The target is the archaeal ribonuclease VapC.

Target sequence: MPVVDTEFLFALSPGDPRHGRALRLLSMKGLKVPDTALLEFQVVLRARGRKPGEIAAAMNALKHVFKSYRVREVSTIGTELFVRQAELEEKYGLSYFDSMIAASALAVDGVIVSDDRAFDRVPGLRRIPLG

Starting nanobody, numbered sequentially along the chain: EVQLVESGGGVVQPGGSLRLSCAASGFSLSTSLSYWYRQAAGIERELIASILWTGTAEYVKSVKGRFTISRDNSENTMYLQMNSLRAEDTGLYYCATFDLSGGWGGVDLHWGQGTLVTVSS

Computed backbone of the complex, before any changes:
């Protein structure tokens, strides 16, 4: 079952224009959230000026959504992931976080839910658009 | 101006029931993750129930089966129905909301001022 990227997590907010599509996909059993996407999510909130208490509140809200929709979090970070991340970044020109998330997807089952066509450059990775 | 106003607290006998209300203004509960917290004297505030904007509710073990969180979007009001009340349910009850209509980047957690529930014989 597919891994999601960070844009999917942002679409889980009811104010996001992609929200309806994200909710439909969220209902799928076996949808997985990699730790690399969670890492980028909270980094982006911090970069947008969110304080630690606000980030904690946002992460708690995500946790409730995952529980309600039976979404699994998967651990993929380790030395091997970062070797793969660096190779993907060098070889296919993915951004730093895109290469991490691609490496997570390859470590799980090679399928990612994303509207980012940059993932199409990665051999062995299949992309399912949000819709 | 964002406001949350709790009401419905009072004194009740053990085994009794109360319904708390939390009226929201300045934003919509239909795009919010909303919570009830309680605080007993000398204890940290504890989460007891939450409701997602989808309507899905979650409860802590100590209140599950006795308390029901609900939301009326037309009145922009959240409720906590408390049944089978016990002495240990005594405390200040706060509503809190996390408005997500502007996405994750523009969100603050908002608190009401609290309503007192006293369960005593």
């Amino acid at each position: 079952m597919p891994v999601v990227d960070t844009e999917f997590l942002f679409a889980l907010s009811p104010g996001d224009p992609r929200h309806g599509r994200a909710l439909r996909l969220l209902s799928m059993k076996g949808l997985k959230v990699p730790d690399t996407a969670l890492l980028e999510f909270q980094v982006v909130l911090r970069a947008r000026g969110r304080k630690p208490g606000e980030i904690a509140a946002a992460m708690n809200a995500l946790k409730h959504v995952f529980k309600s929709y039976r979404v699994r979090e998967v651990s993929t970070i380790g030395t091997e992931l970062f070797v793969r991340q660096a190779e993907l970044e060098e070889k296919y020109g993915l951004s730093y976080f895109d290469s991490m998330i691609a490496a997570s997807a390859l470590a799980v089952d090679g399928v990612i839910v994303s509207d980012d066509r940059a993932f199409d450059r990665v051999p062995g990775l299949r992309r399912i658009p949000l819709g | 101006e964002v406001q949350l106003v709790e009401s419905g607290g009072g004194v009740v006998q053990p085994g009794g029931s109360l319904r708390l209300s939390c009226a929201a203004s300045g934003f919509s509960l239909s795009t919010s993750l909303s919570y009830w917290y309680r605080q007993a004297a000398g204890i940290e505030r504890e989460l007891i129930a939450s409701i997602l904007w989808t309507g899905t509710a979650e409860y802590v073990k100590s209140v599950k089966g006795r308390f029901t969180i609900s939301r009326d979007n037309s009145e922009n009001t959240m409720y906590l129905q408390m049944n089978s009340l016990r002495a240990e349910d005594t405390g200040l009850y706060y509503c809190a909301t996390f408005d997500l209509s502007g996405g994750w980047g523009g969100v603050d957690l908002h608190w009401g001022q609290g309503t007192l529930v006293t369960v005593s014989s």

Every structure and effect described here comes from computational prediction, and none has been measured.

What does G105Q, in the binder's CDR3 loop, do to the starting design? It leaves the ranking essentially unchanged. Gly105 makes a backbone hydrogen bond to the target's Arg50, whereas the glutamine rests against target Arg48 instead, which may be an even trade. The starting design remains the baseline, the best design so far.

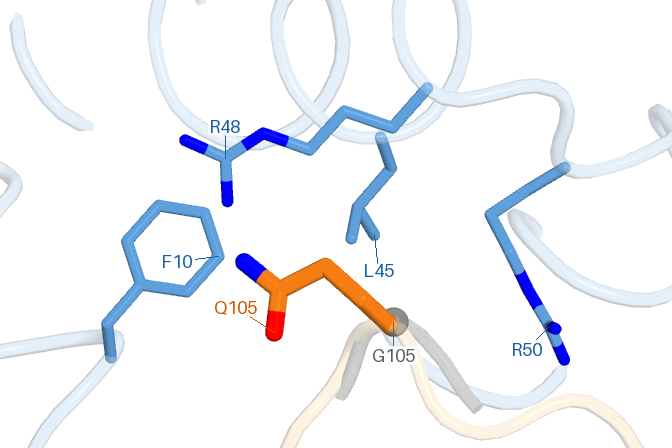
G105Q near target Phe10, Leu45, Arg48 and Arg50, with the old residue in gray, the new one in orange and the target's residues in blue. Only one of the repeated predictions is pictured each time, with dashes for its possible hydrogen bonds; only those that persist from model to model count as bonds in the text.

How does W104V, also in CDR3, fare? This variant ranks lower. The binder's Trp104 hydrogen-bonds to the backbone of target Leu9 and Phe10 and nestles among Phe10, Leu12, Ser13, Phe41, Ala58, Ala61 and Leu62. Valine has neither the bulk nor the ring NH for that role, a likely reason the variant cannot be placed reliably on the target.

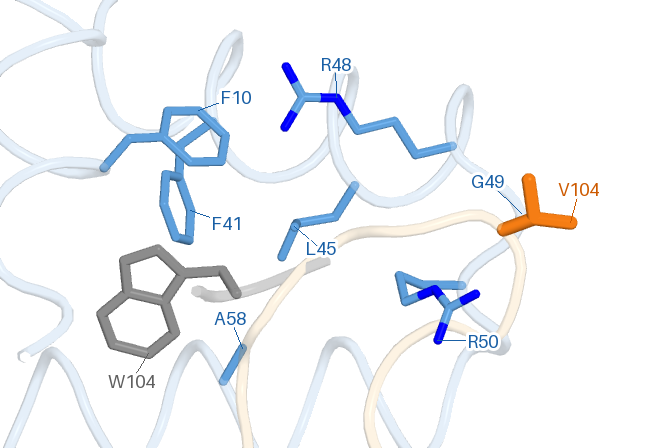
W104V overlaid on the earlier pose, near target Phe10, Phe41, Leu45 and Ala58.

What happens when the CDR3 substitutions F98L and D108K are made together? The pair is predicted to boost binding. Phe98 lies against target Ala57 and Ala58, and leucine keeps only the Ala57 contact. Asp108 sits close to the target's Glu54, another negative charge, while the lysine finds no lasting partner. Relief of that repulsion is a plausible explanation, but neither substitution is tested alone. Both pass into the new baseline.

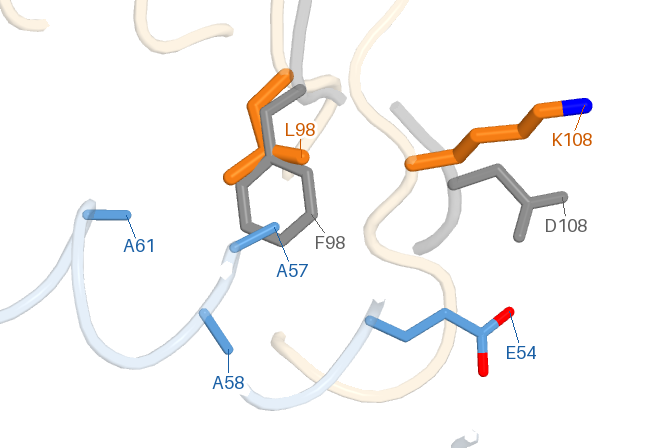
F98L and D108K with target Glu54, Ala57, Ala58 and Ala61.

How does G105Q do on this new baseline? It ranks about level and is not kept. Here the glutamine retains the backbone hydrogen bond to target Arg50 and reaches Phe10, Val44 and Arg48. The binder's Tyr35, Leu98 and Val107 also gain contacts, but its Thr31 leaves target Pro14 and its Trp104 leaves target Leu12. New contacts need not add up to a higher rank.

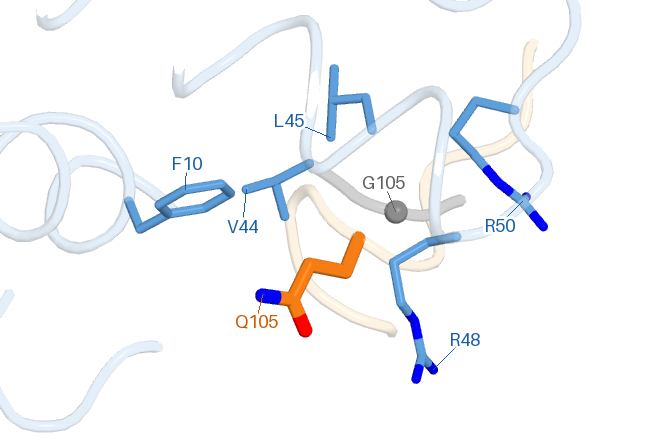
G105Q with target Phe10, Val44, Leu45, Arg48 and Arg50.

What follows from W104Q, which puts a polar side chain in CDR3? Predicted binding is greatly diminished, and no dependable pose emerges. Glutamine can donate a hydrogen bond, as tryptophan does, but it probably cannot replace the broad ring that lies among the target's Phe10, Phe41 and Leu62.

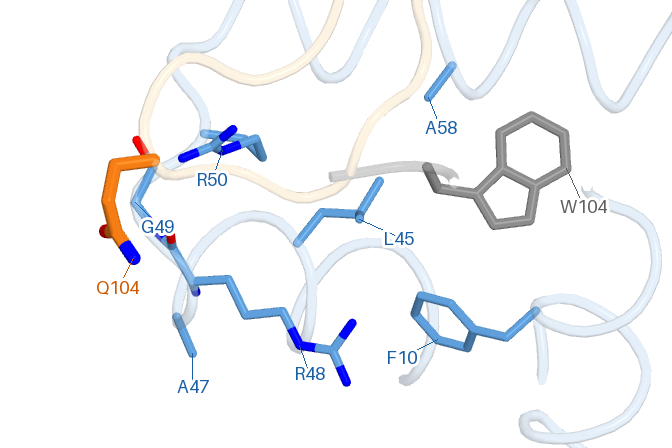
W104Q overlaid on the earlier pose, near target Phe10, Leu45, Arg48 and Ala58.

Where does S101R, in the same loop, rank? It comes out lower than the baseline. Ser101 only grazes the target's Gly15, and the arginine settles on no target residue, while the binder's Trp104 loses touch with target Leu12. The long, charged side chain may disturb the loop, though the contacts do not establish a cause.

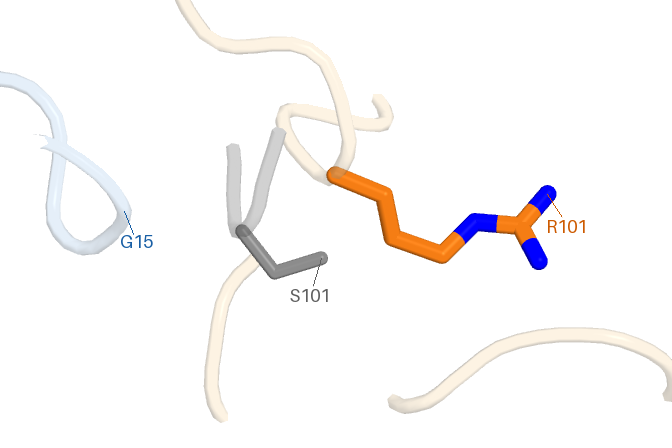
S101R beside target Gly15.

What is the effect of W104T? The variant ranks far lower, and its placement on the target is uncertain. Threonine is short and branched, so it presumably neither fills tryptophan's hydrophobic site nor reaches the backbone of target Leu9 and Phe10. The baseline keeps Trp104.

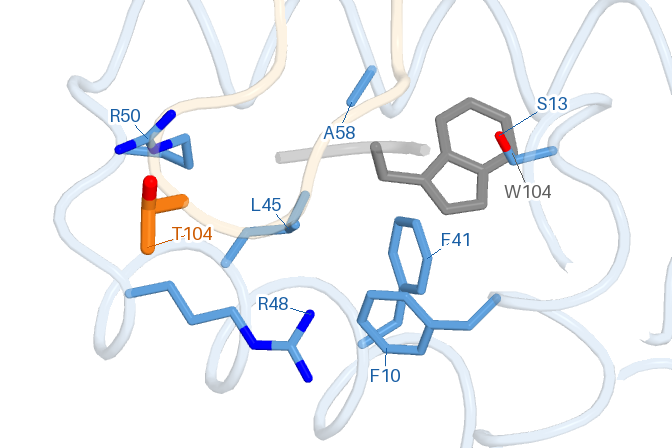
W104T overlaid on the earlier pose, near target Phe10, Ser13, Phe41 and Ala58.

What if W53M in CDR2 is combined with W104L in CDR3? Together they are predicted to diminish binding sharply. The binder's Trp53 lies against target Pro14, His19 and Val65 and hydrogen-bonds to His19. With both tryptophans replaced, there is no trustworthy pose. Methionine and leucine are hydrophobic but lack a flat ring and a side-chain hydrogen-bond donor, which may matter at both sites, although the loss cannot be divided between them.

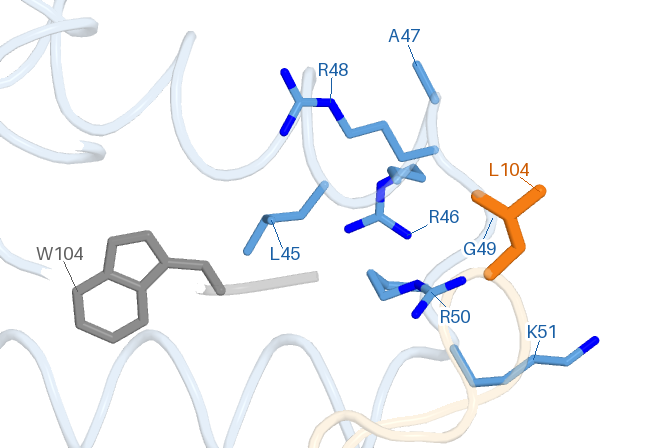
W104L overlaid on the earlier pose, near the target stretch from Leu45 to Lys51.

How does W53T fare, with Trp104 left in place? It ranks far lower than the baseline. Tryptophan's contacts with target Pro14, His19 and Val65 give way to a complex too uncertain to interpret. This single substitution shows that binder position 53 matters in its own right, perhaps because a large ring can span the target's loop and the helices beside it.

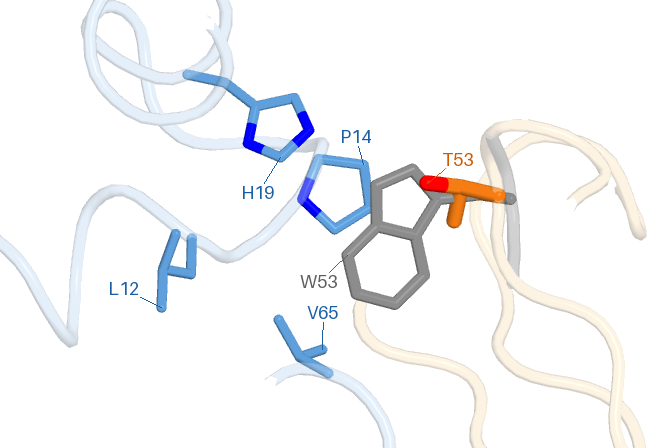
W53T overlaid on the earlier pose, near target Leu12, Pro14, His19 and Val65.

Does L98I, an exchange of isomers in CDR3, change anything? Predicted binding holds about steady. Isoleucine meets the target's Ala57 just as leucine does, so this patch of helix seems indifferent to where the side chain branches. Leu98 stays in the baseline.

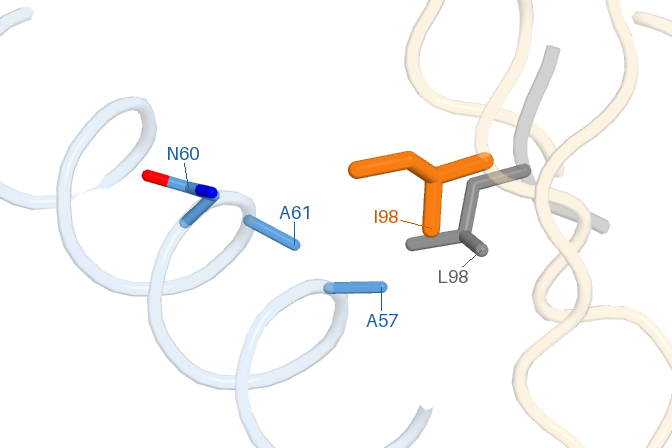
L98I with target Ala57, Asn60 and Ala61.

What does W53Q do in CDR2? It is predicted to diminish binding, and the variant has no well-defined pose. Glutamine could in principle hydrogen-bond to the target's His19, but it offers little nonpolar surface for Pro14 and Val65. Like threonine at this position, it appears unable to stand in for the ring.

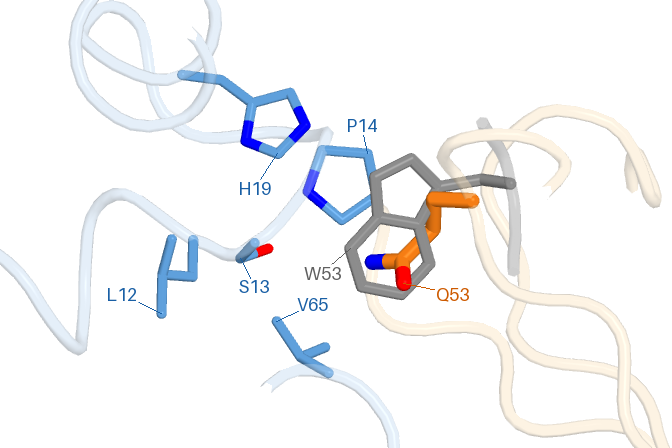
W53Q overlaid on the earlier pose, near target Leu12, Ser13, Pro14, His19 and Val65.

How does the neighboring CDR2 position respond to L52I? The variant ranks lower. In the baseline, Leu52 touches the target's Val65, but with isoleucine the binding arrangement becomes uncertain. The two side chains are alike in size and hydrophobicity, so shape is the likely issue: isoleucine branches closer to the backbone.

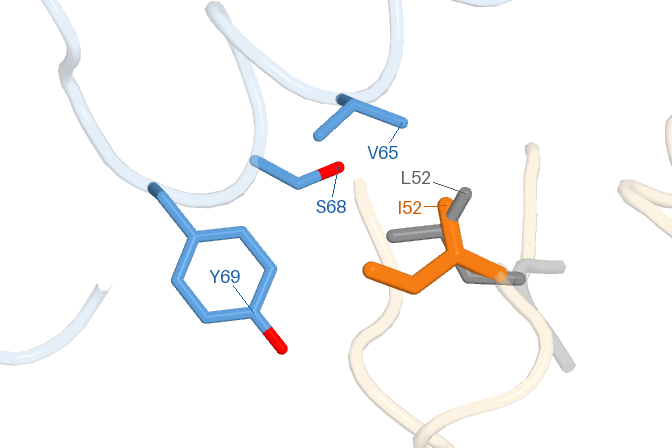
L52I with target Val65, Ser68 and Tyr69.

And what of the same exchange in CDR1, L33I? It makes no real difference to the ranking. Leu33 contacts the target's Ala61 and His64, while isoleucine reaches only Ala61. Leucine's contact with His64 apparently contributes little, and the baseline is unchanged.

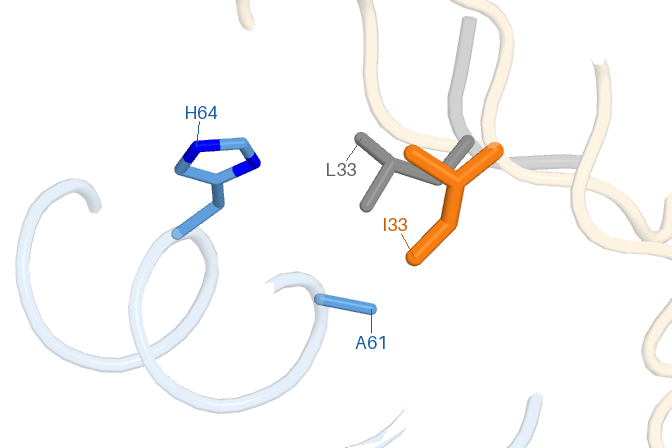
L33I with target Ala61 and His64.

What comes of placing an aromatic ring in CDR2 with L52F? A large drop in binding is predicted. Leucine fits against the target's Val65, whereas the phenylalanine variant cannot be positioned with confidence. The ring may be too bulky or too rigid for the space beside this helix.

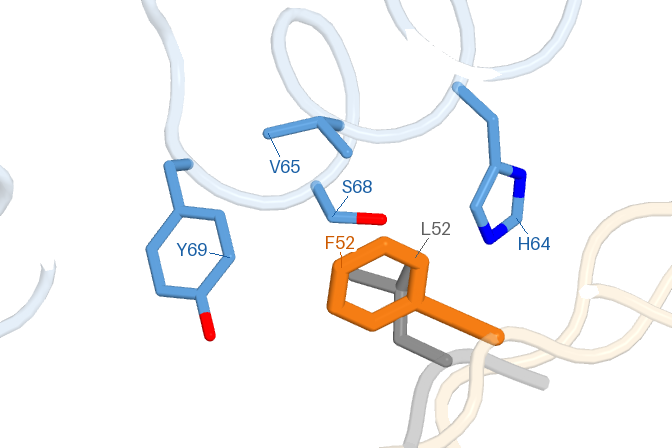
L52F with target His64, Val65, Ser68 and Tyr69.

What comes of placing an aromatic ring in CDR1 with L33Y? A large boost in binding is predicted. Tyrosine keeps leucine's contacts with target Ala61 and His64 and extends to Asn60, so its ring probably covers this helix face more fully. The binder's Thr56 trades its contact with target Ser68 for a backbone hydrogen bond to His64. In CDR3, Leu98 now reaches target Ala58, and Val107 gains a backbone hydrogen bond to target Arg50. These changes across the loops suggest that the whole nanobody seats better. Tyr33 joins the baseline.

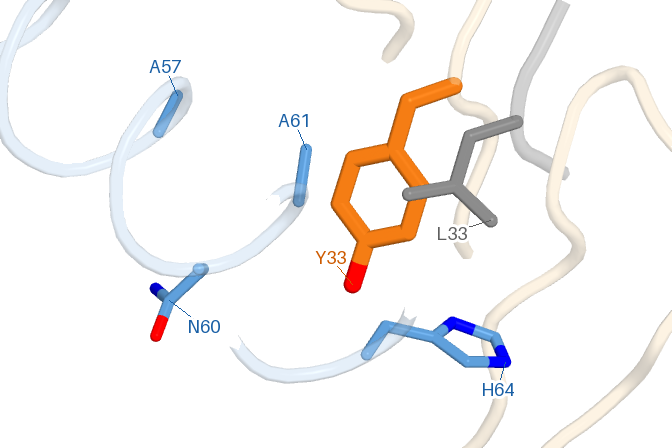
L33Y with target Ala57, Asn60, Ala61 and His64.

How do L52V in CDR2 and G103Y in CDR3 perform as a pair? They rank far lower. Leu52 now contacts both His64 and Val65 of the target, and the shorter valine keeps only His64. Gly103 just brushes target Ser13, whereas tyrosine leans on Asp16 and Pro17. Meanwhile the binder's Trp104 loses target Leu12 and Ala61. Thinner packing in CDR2, a displaced CDR3 or both could be responsible.

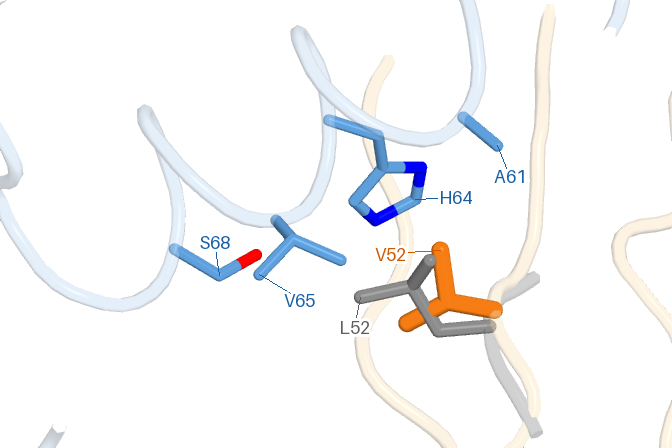
L52V with target Ala61, His64, Val65 and Ser68.

What does Y33S, a small polar residue in CDR1, bring? It diminishes predicted binding. Where tyrosine covers target Asn60, Ala61 and His64, serine hardly reaches Ala61. The binder's Trp53 shifts its hydrogen bond from target His19 to the backbone of Leu12, and its Thr54 picks up target Leu23. However, binder Thr56 loses its bond to target His64, and binder Leu98 loses target Ala58. The tyrosine seems to support the fit beyond its own site, and it is retained.

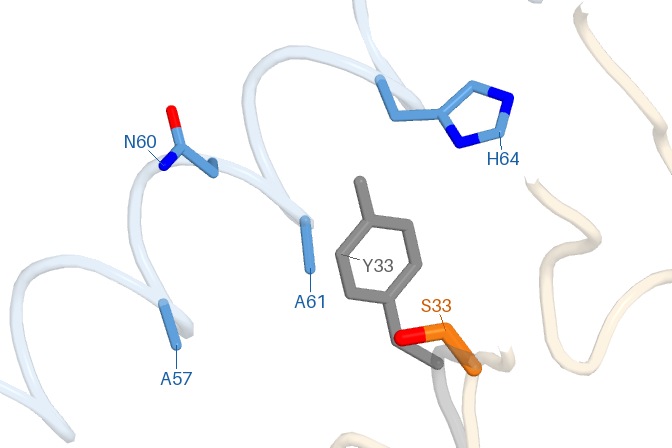
Y33S with target Ala57, Asn60, Ala61 and His64.

What does V107S, a small polar residue in CDR3, bring? This variant ranks higher and becomes the baseline. Serine preserves the backbone hydrogen bond to the target's Arg50 while giving up valine's packing against that residue. A polar side chain may suit the charged surroundings of target Arg50 and Glu54, but the contacts at this position do not themselves explain the gain.

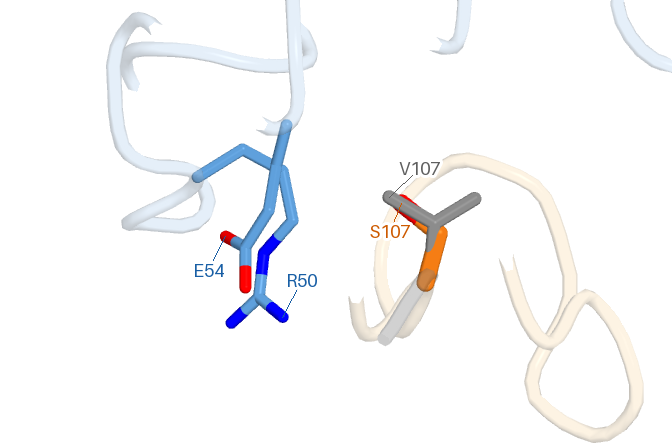
V107S with target Arg50 and Glu54.

The best design overall carries L33Y, F98L, V107S and D108K. It ranks far higher than the starting nanobody, and its interface is predicted with confidence.

Final sequence: EVQLVESGGGVVQPGGSLRLSCAASGFSLSTSYSYWYRQAAGIERELIASILWTGTAEYVKSVKGRFTISRDNSENTMYLQMNSLRAEDTGLYYCATLDLSGGWGGSKLHWGQGTLVTVSS

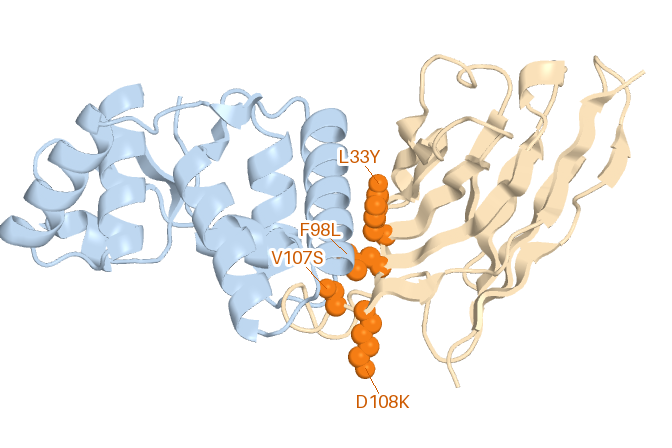
The final complex, with the target in pale blue, the binder in pale orange and the side chains that differ from the start as orange spheres.

Against VapC, the predictions favor a binder with a large aromatic side chain in each CDR loop. Trp104 occupies the largely hydrophobic site around target Phe10, Phe41 and Leu62 and hydrogen-bonds to the target's backbone. Trp53 bridges target Pro14, His19 and Val65. Every variant that replaces either tryptophan ranks lower. At binder position 33, tyrosine lies along target Asn60, Ala61 and His64 and is preferred to the smaller residues tried.

Around these anchors, the predictions favor leucine at binder position 52, against target His64 and Val65, and accept either leucine or isoleucine at 98, against target Ala57. Serine is preferred to valine at binder position 107, where it joins Gly105 in making backbone hydrogen bonds to target Arg50; glutamine at 105 offers no advantage. The binder's Glu58 keeps a salt bridge with target Lys67, although no variant tests its worth.

The changes to avoid, by these predictions, are shrinking either tryptophan, cutting Tyr33 back to serine, placing a β-branched or aromatic residue at 52, and putting arginine at 101. A negative charge at binder position 108, close to target Glu54, is probably also best avoided, though the evidence for that comes only from a paired substitution.